Student: What chemical problem does this site on the DUF4365 domain-containing protein from Deinococcus pose?

Tutor: It combines nonpolar side chains, nearby charges and a strand edge. A binder must cover the greasy surface while satisfying any polar groups it buries. Every structure and outcome here is computed, not measured.

Student: The target sequence is MPAFDVLAADEEGRTLPIQVKASNSEQWRSSADLWLELSVSKGKQRSRGFKAITHPQLIYVFISLKSNSSSNDRFFILDKTVLQKILAESYITYMEERAWVRPRNPKSFDCRLSISQIEAFEDNWKLIANRLRQVPDPAE

The starting minibinder, our first baseline, is MRRLIRFLRRLSEEVGIAFAISAKTLEEAERKVEEILRDFPDYEVVAVVRSGDNVYAYLRRKR

The predicted pose of the binder on its target:
């Protein structure tokens, strides 16, 4: 069982773990070495490809909290595999533009998820419902 | 906790399902449940269980 903030359950005992991440800045922090096989040598980073992740179907819900500039909470729903693709590909693009040398700290793997990267997943509640229905019925 | 309650409100509206929340201790689980039930008076706790290093509280809509 992966770590989760919420476990969705139906009346037949099927369960689905969910991670919930909230932000008031329309950004969420991550680290690229969670998603990519990265190394640093002589101030230059290298990627050996996508990292093998645990629980690739784990559902993440990102909440952009309402603020003075936003009248409503906004919800974005995607799984860990999709999240990896988004963050890994954007990090690779960022690093290719810089010849794989970070401008201030060559050893940093810090990255951020922005709303623009996940807008397609806004209100994607059907992912939760569909995945819950796909869970095998518990054996008695 | 406030982010969790906001999500649970939308989950209840959009999917209409039971749910469980996790905590590290029984005391933490109790606090979380109390906060949730203030906003979800139509829900009730149906089980509190320890599994591994975590405590899970299961909630469902009454009736």
């Amino acid at each position: 069982m992966p770590a989760f903030d919420v476990l969705a359950a139906d009346e037949e005992g099927r369960t689905l773990p969910i991670q919930v991440k909230a932000s008031n800045s329309e950004q969420w922090r991550s680290s690229a070495d969670l998603w990519l096989e990265l190394s640093v040598s002589k101030g230059k980073q290298r990627s050996r490809g996508f990292k093998a992740i645990t629980h690739p179907q784990l559902i993440y819900v990102f909440i952009s909290l309402k603020s003075n500039s936003s009248s409503n909470d906004r919800f974005f729903i995607l799984d860990k595999t999709v999240l990896q693709k988004i963050l890994a590909e954007s990090y690779i693009t960022y690093m290719e533009e810089r010849a794989w040398v970070r401008p201030r700290n060559p050893k940093s793997f810090d990255c951020r998820l922005s709303i623009s990267q996940i807008e397609a997943f806004e209100d994607n509640w059907k992912l939760i419902a569909n995945r819950l229905r796909q869970v095998p019925d518990p054996a008695e | 906790m406030r982010r969790l309650i906001r999500f649970l409100r939308r989950l209840s509206e959009e999917v209409g399902i039971a749910f469980a929340i996790s905590a590290k201790t029984l005391e933490e689980a109790e606090r979380k449940v109390e906060e949730i039930l203030r906003d979800f008076p139509d829900y009730e706790v149906v089980a509190v269980v320890r599994s591994g290093d975590n405590v899970y509280a299961y909630l469902r809509r009454k009736r």

The first swap is Y58F. The binder's Tyr58 rests against target Leu7. Does the design gain or lose predicted affinity?

Tutor: Neither; it is conserved. Phe58 still meets Leu7, so the hydroxyl seems dispensable. The baseline stays.

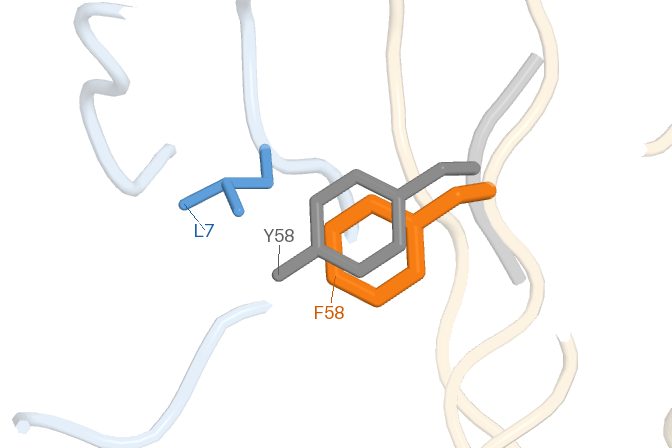
Y58F beside target Leu7, with the old side chain gray, the new one orange and target residues blue. Here and below, any dashes link polar atoms that lie close in one sampled model; the description keeps to bonds found in a majority of the models.

Student: In the binder's first helix, Arg10 touches target Phe75 and Trp125 and forms a salt bridge with Asp123. Does R10F compromise predicted recognition?

Tutor: Yes, and the design has no reliable pose. Phenylalanine might suit the aromatic neighbors, but it cannot pair with Asp123, which probably matters.

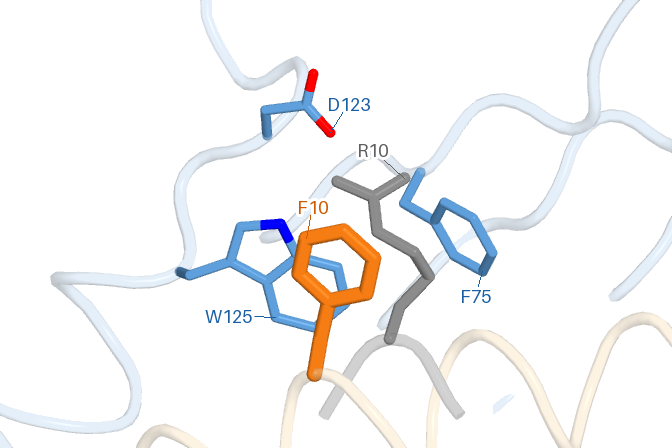
R10F with target Phe75, Asp123 and Trp125.

Student: Next along that helix, Leu11 lies against target Trp125 and Ile128. Does L11R make a better or worse binder?

Tutor: A far worse one, by prediction, with its placement uncertain. Burying a charge against those nonpolar residues is likely costly.

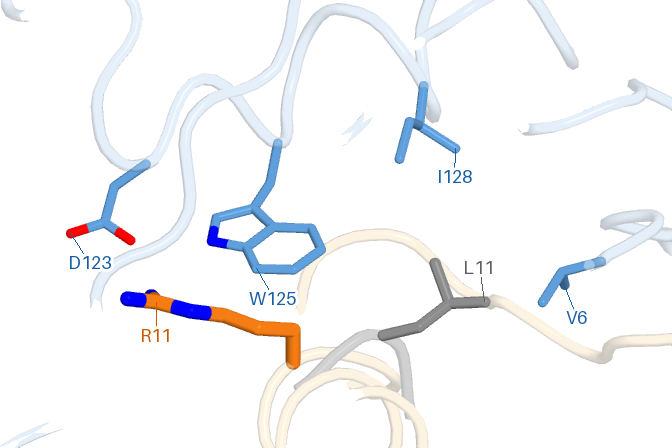
L11R laid onto the earlier design's pose, with target Val6, Asp123, Trp125 and Ile128.

Student: Phe19, in the binder's first strand, only grazes target Val6 through Ala9. Is F19L worse at binding than the baseline?

Tutor: Yes, it is predicted to be far worse, with no dependable pose. Such faint contacts don't explain that; perhaps the ring braces the binder's own fold.

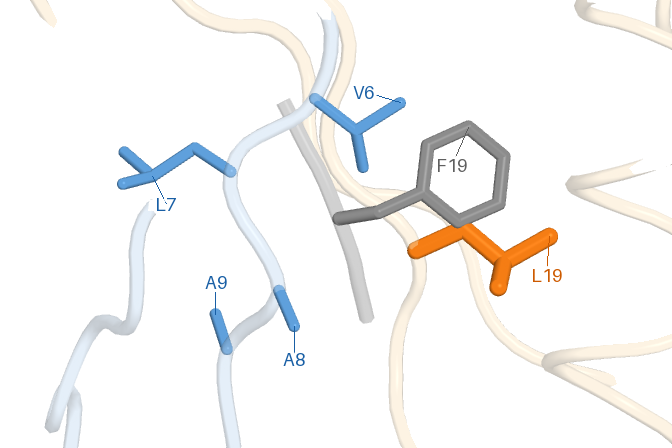
F19L with target Val6, Leu7, Ala8 and Ala9.

Student: The binder's helical Glu14 leans on target Trp125. Does E14D gain or lose affinity?

Tutor: It loses predicted affinity, and its docking is unsettled. Aspartate keeps the charge but is shorter and less suited to helices, so reach or helix stability may suffer.

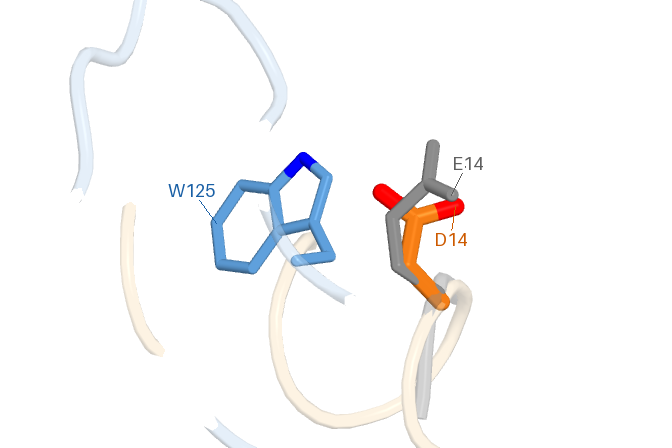
E14D beside target Trp125.

Student: Near the start of the helix, Arg3 touches target Ala22. Does R3N compromise recognition?

Tutor: No, predicted recognition is unaffected. Asn3 still meets Ala22, suggesting that a long, charged side chain is unnecessary here. The baseline keeps arginine.

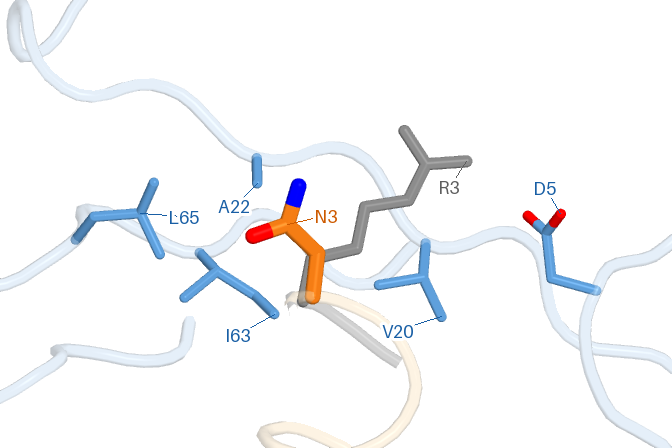
R3N with target Asp5, Val20, Ala22, Ile63 and Leu65.

Student: The binder's strand residue Ala18 sits against target Ala9, their backbones hydrogen bonded. Is A18V a better or worse binder?

Tutor: Worse in the prediction, without a trustworthy pose. Valine usually suits strands, but its branched side chain may crowd this pairing.

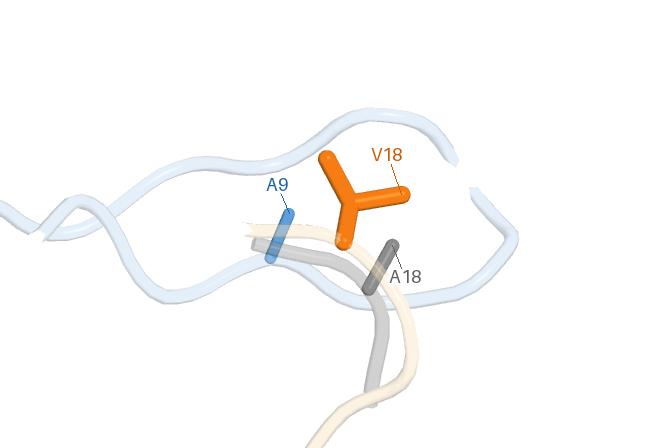
A18V beside target Ala9.

Student: Back to the binder's Glu14, against target Trp125. Is E14Q worse than the baseline?

Tutor: No, their predicted binding is comparable, so Glu14 stays. Gln14 keeps the Trp125 contact. Taken with aspartate, this suggests that length matters more than charge.

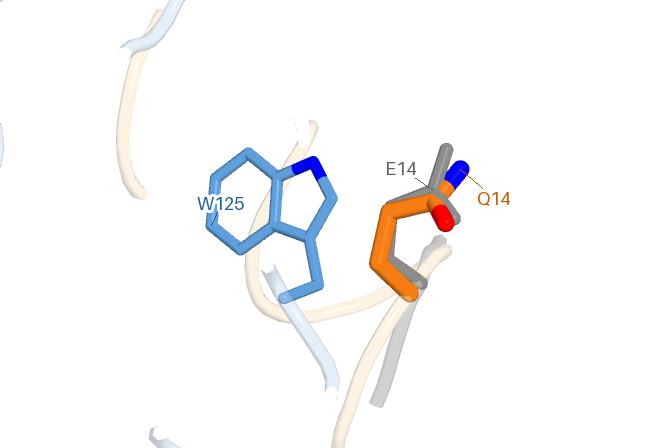
E14Q beside target Trp125.

Student: Leu8, also in the binder's helix, contacts target Val6. Does L8E gain or lose affinity?

Tutor: It suffers a large predicted loss, and no clear pose emerges. A carboxylate is probably ill-suited beside Val6, and may disturb the binder's own packing too.

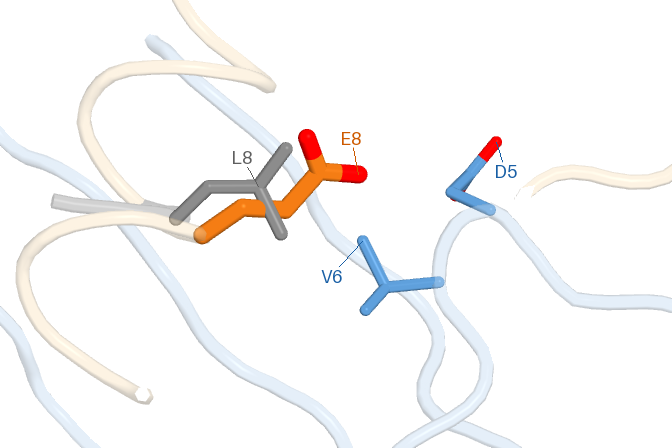
L8E with target Asp5 and Val6.

Student: At the end of that helix, Val15 touches target Ala129. Does V15L compromise recognition?

Tutor: No, predicted recognition improves greatly. Leu15 reaches target Ile128 as well as Ala129, plausibly filling space that valine leaves open, and leucine favors helices. Elsewhere, binder Arg3 and Leu4 pick up target Val20, while binder Ile17 loses target Ala8 and Leu132. This design becomes the baseline.

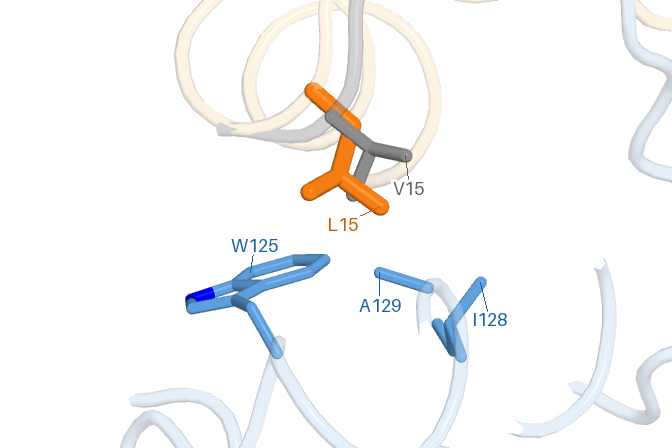
V15L with target Trp125, Ile128 and Ala129.

Student: Ser22, in the binder's first strand, lies against target Phe4. Does adding S22P make a better or worse binder?

Tutor: A better one, as modelled. Pro22 meets target Pro2, Phe4 and Asp5, and binder Phe19 and Ile21 now contact target Val6, though binder Leu8 loses it. The ring probably adds packing and stiffens the strand's end. The baseline is now V15L+S22P.

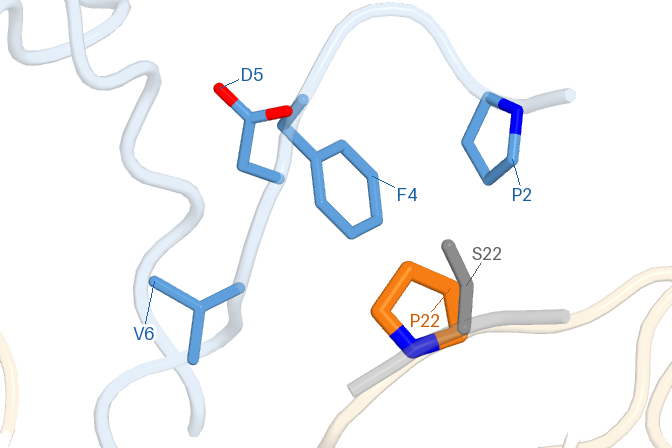
S22P with target Pro2, Phe4, Asp5 and Val6.

Student: The binder's Leu15 covers target Ile128 and Ala129. Is L15N worse than the baseline?

Tutor: Yes, its predicted binding is far worse. Asn15 merely brushes target Trp125 and Ala129. Valine, leucine and asparagine together suggest that this spot rewards nonpolar bulk with enough reach.

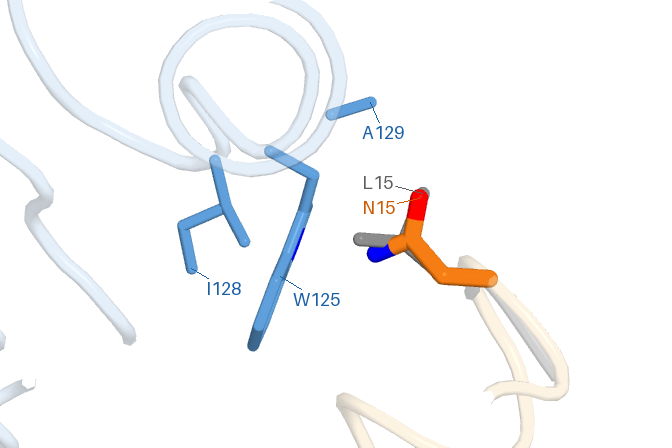
L15N with target Trp125, Ile128 and Ala129.

Student: The binder's Ala18 still pairs with target Ala9. Does A18S gain or lose affinity?

Tutor: Neither; predicted affinity is conserved, and alanine stays. Ser18 retains both the backbone hydrogen bond and the packing. Given valine's result, smallness seems more important than polarity.

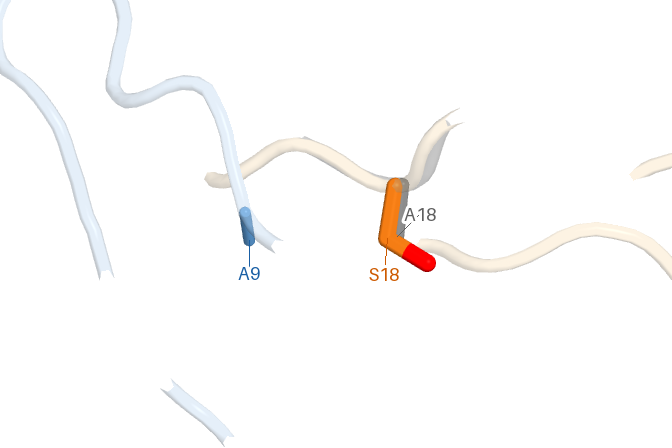
A18S beside target Ala9.

Student: Asp39, in the binder's second helix, has no lasting contact with the target. Does D39E compromise recognition?

Tutor: No, recognition is predicted to be unaffected. Glu39 also stays clear of the target and keeps the charge, so little change makes sense. It isn't carried forward.

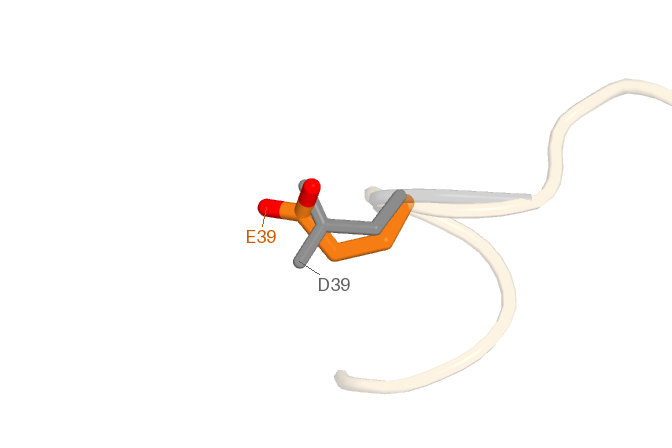
D39E, with no target residue close enough to be drawn.

Student: In the first helix, Arg6 lies against target Leu65 and Asp73, forming a salt bridge with the latter. Is R6P a better or worse binder?

Tutor: A worse one, by prediction. Pro6 hardly reaches target Asp73 and Phe75, and binder Arg3 loses its links to target Asp5 and Val20. Proline removes the charge and may distort the helix; this swap cannot separate those effects.

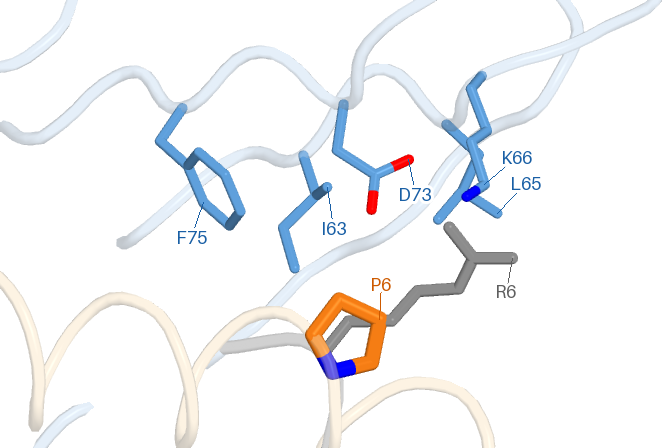
R6P with target Ile63, Leu65, Lys66, Asp73 and Phe75.

Student: The binder's strand residue Ala20 touches target Leu7, and their backbones hydrogen bond. Is A20P worse than the baseline?

Tutor: Yes, far worse in predicted binding, with no convincing pose. Proline lacks a backbone NH, so it likely disrupts the strand pairing.

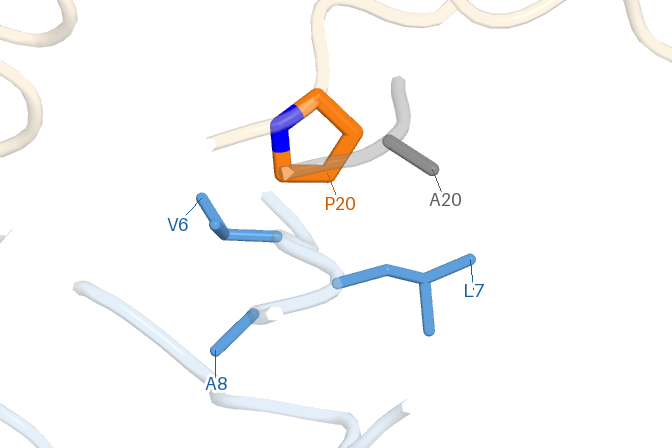
A20P with target Val6, Leu7 and Ala8.

Student: Asn54, in the binder's third strand, touches target Pro2. Does N54R gain or lose affinity?

Tutor: Neither, in the prediction. Arg54 makes no consistent target contact, and binder Pro22 and Lys24 lose target Pro2 and Met1, respectively. Those peripheral contacts apparently count for little. The baseline stands.

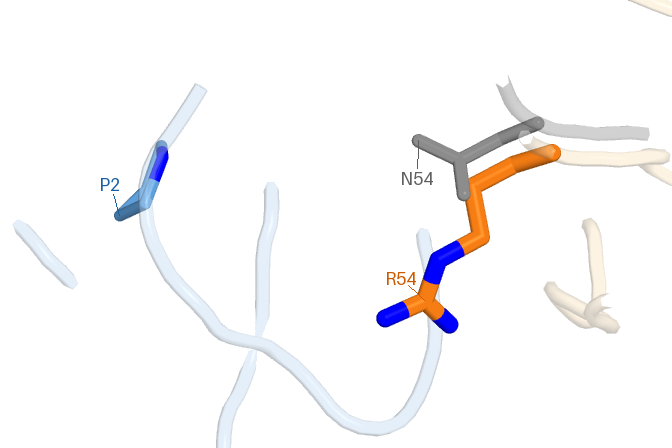
N54R beside target Pro2.

Student: Phe40 sits in a binder loop with no persistent target contact. Does F40L compromise recognition?

Tutor: No, predicted recognition improves, and the swap joins the baseline. Leu40 makes no stable contact either, and binder Leu11 loses target Ile128, so the contacts don't explain the gain. An adjustment within the binder's fold is possible.

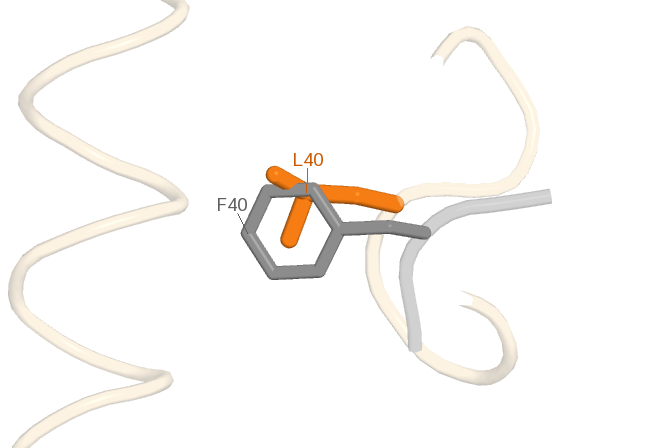
F40L, with no target residue close enough to be drawn.

Student: The binder's helical Phe7 nestles among target Val6, Ile18, Val20, Val61, Trp125 and Ile128. Does F7H make a better or worse binder?

Tutor: A far worse one is predicted, and its position on the target is doubtful. Histidine is aromatic but smaller and more polar, probably a poor match for this greasy pocket.

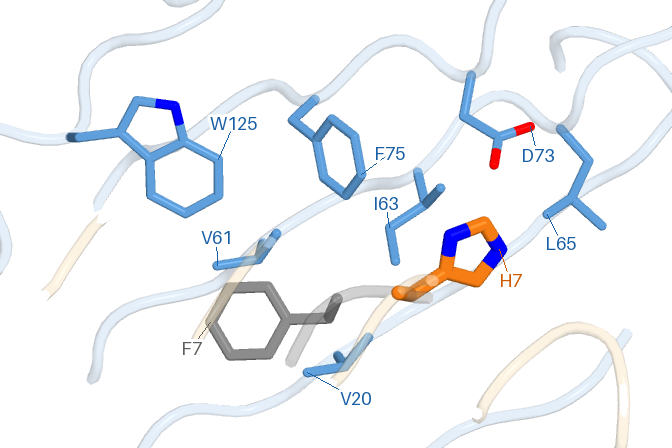
F7H with target Val20, Val61, Ile63, Leu65, Asp73, Phe75 and Trp125.

Student: Which design is best overall?

Tutor: V15L+S22P+F40L, which is predicted to bind far better than the start, with a confidently modelled interface.

Its sequence is MRRLIRFLRRLSEELGIAFAIPAKTLEEAERKVEEILRDLPDYEVVAVVRSGDNVYAYLRRKR

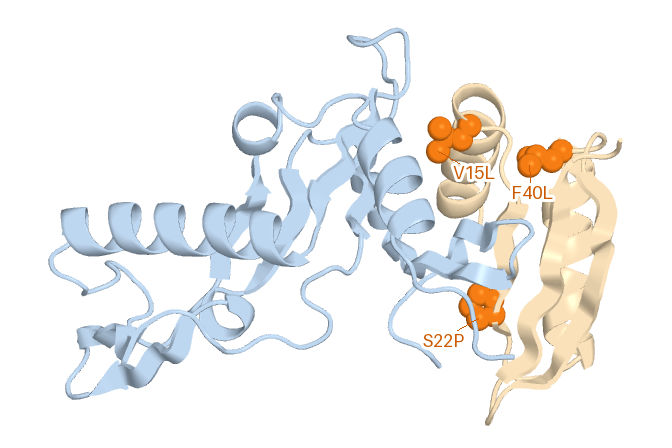
The final complex, with the target pale blue, the binder pale orange and the side chains that differ from the start as orange spheres.

Student: So what does this target want from a binder?

Tutor: The predictions favor a helix with a nonpolar face: Phe7 in the pocket around target Val20 and Val61, Leu11 against Trp125, and Leu15 reaching Ile128 and Ala129. Alongside, they favor binder Arg6 and Arg10 paired with target Asp73 and Asp123, and glutamate or glutamine at binder position 14.

They also favor a strand paired with target Leu7 and Ala9, with a small residue at binder position 18, an intact backbone NH at 20 and proline at 22. Binder Leu8, Phe19 and Leu40 are preferred too, possibly for the fold's sake, while positions 3, 39, 54 and 58 tolerate the swaps tried.

They disfavor polar or charged replacements at binder positions 7, 8, 11 and 15, phenylalanine at 10, a shortened side chain at 14, branching at 18, and proline at 6 or 20.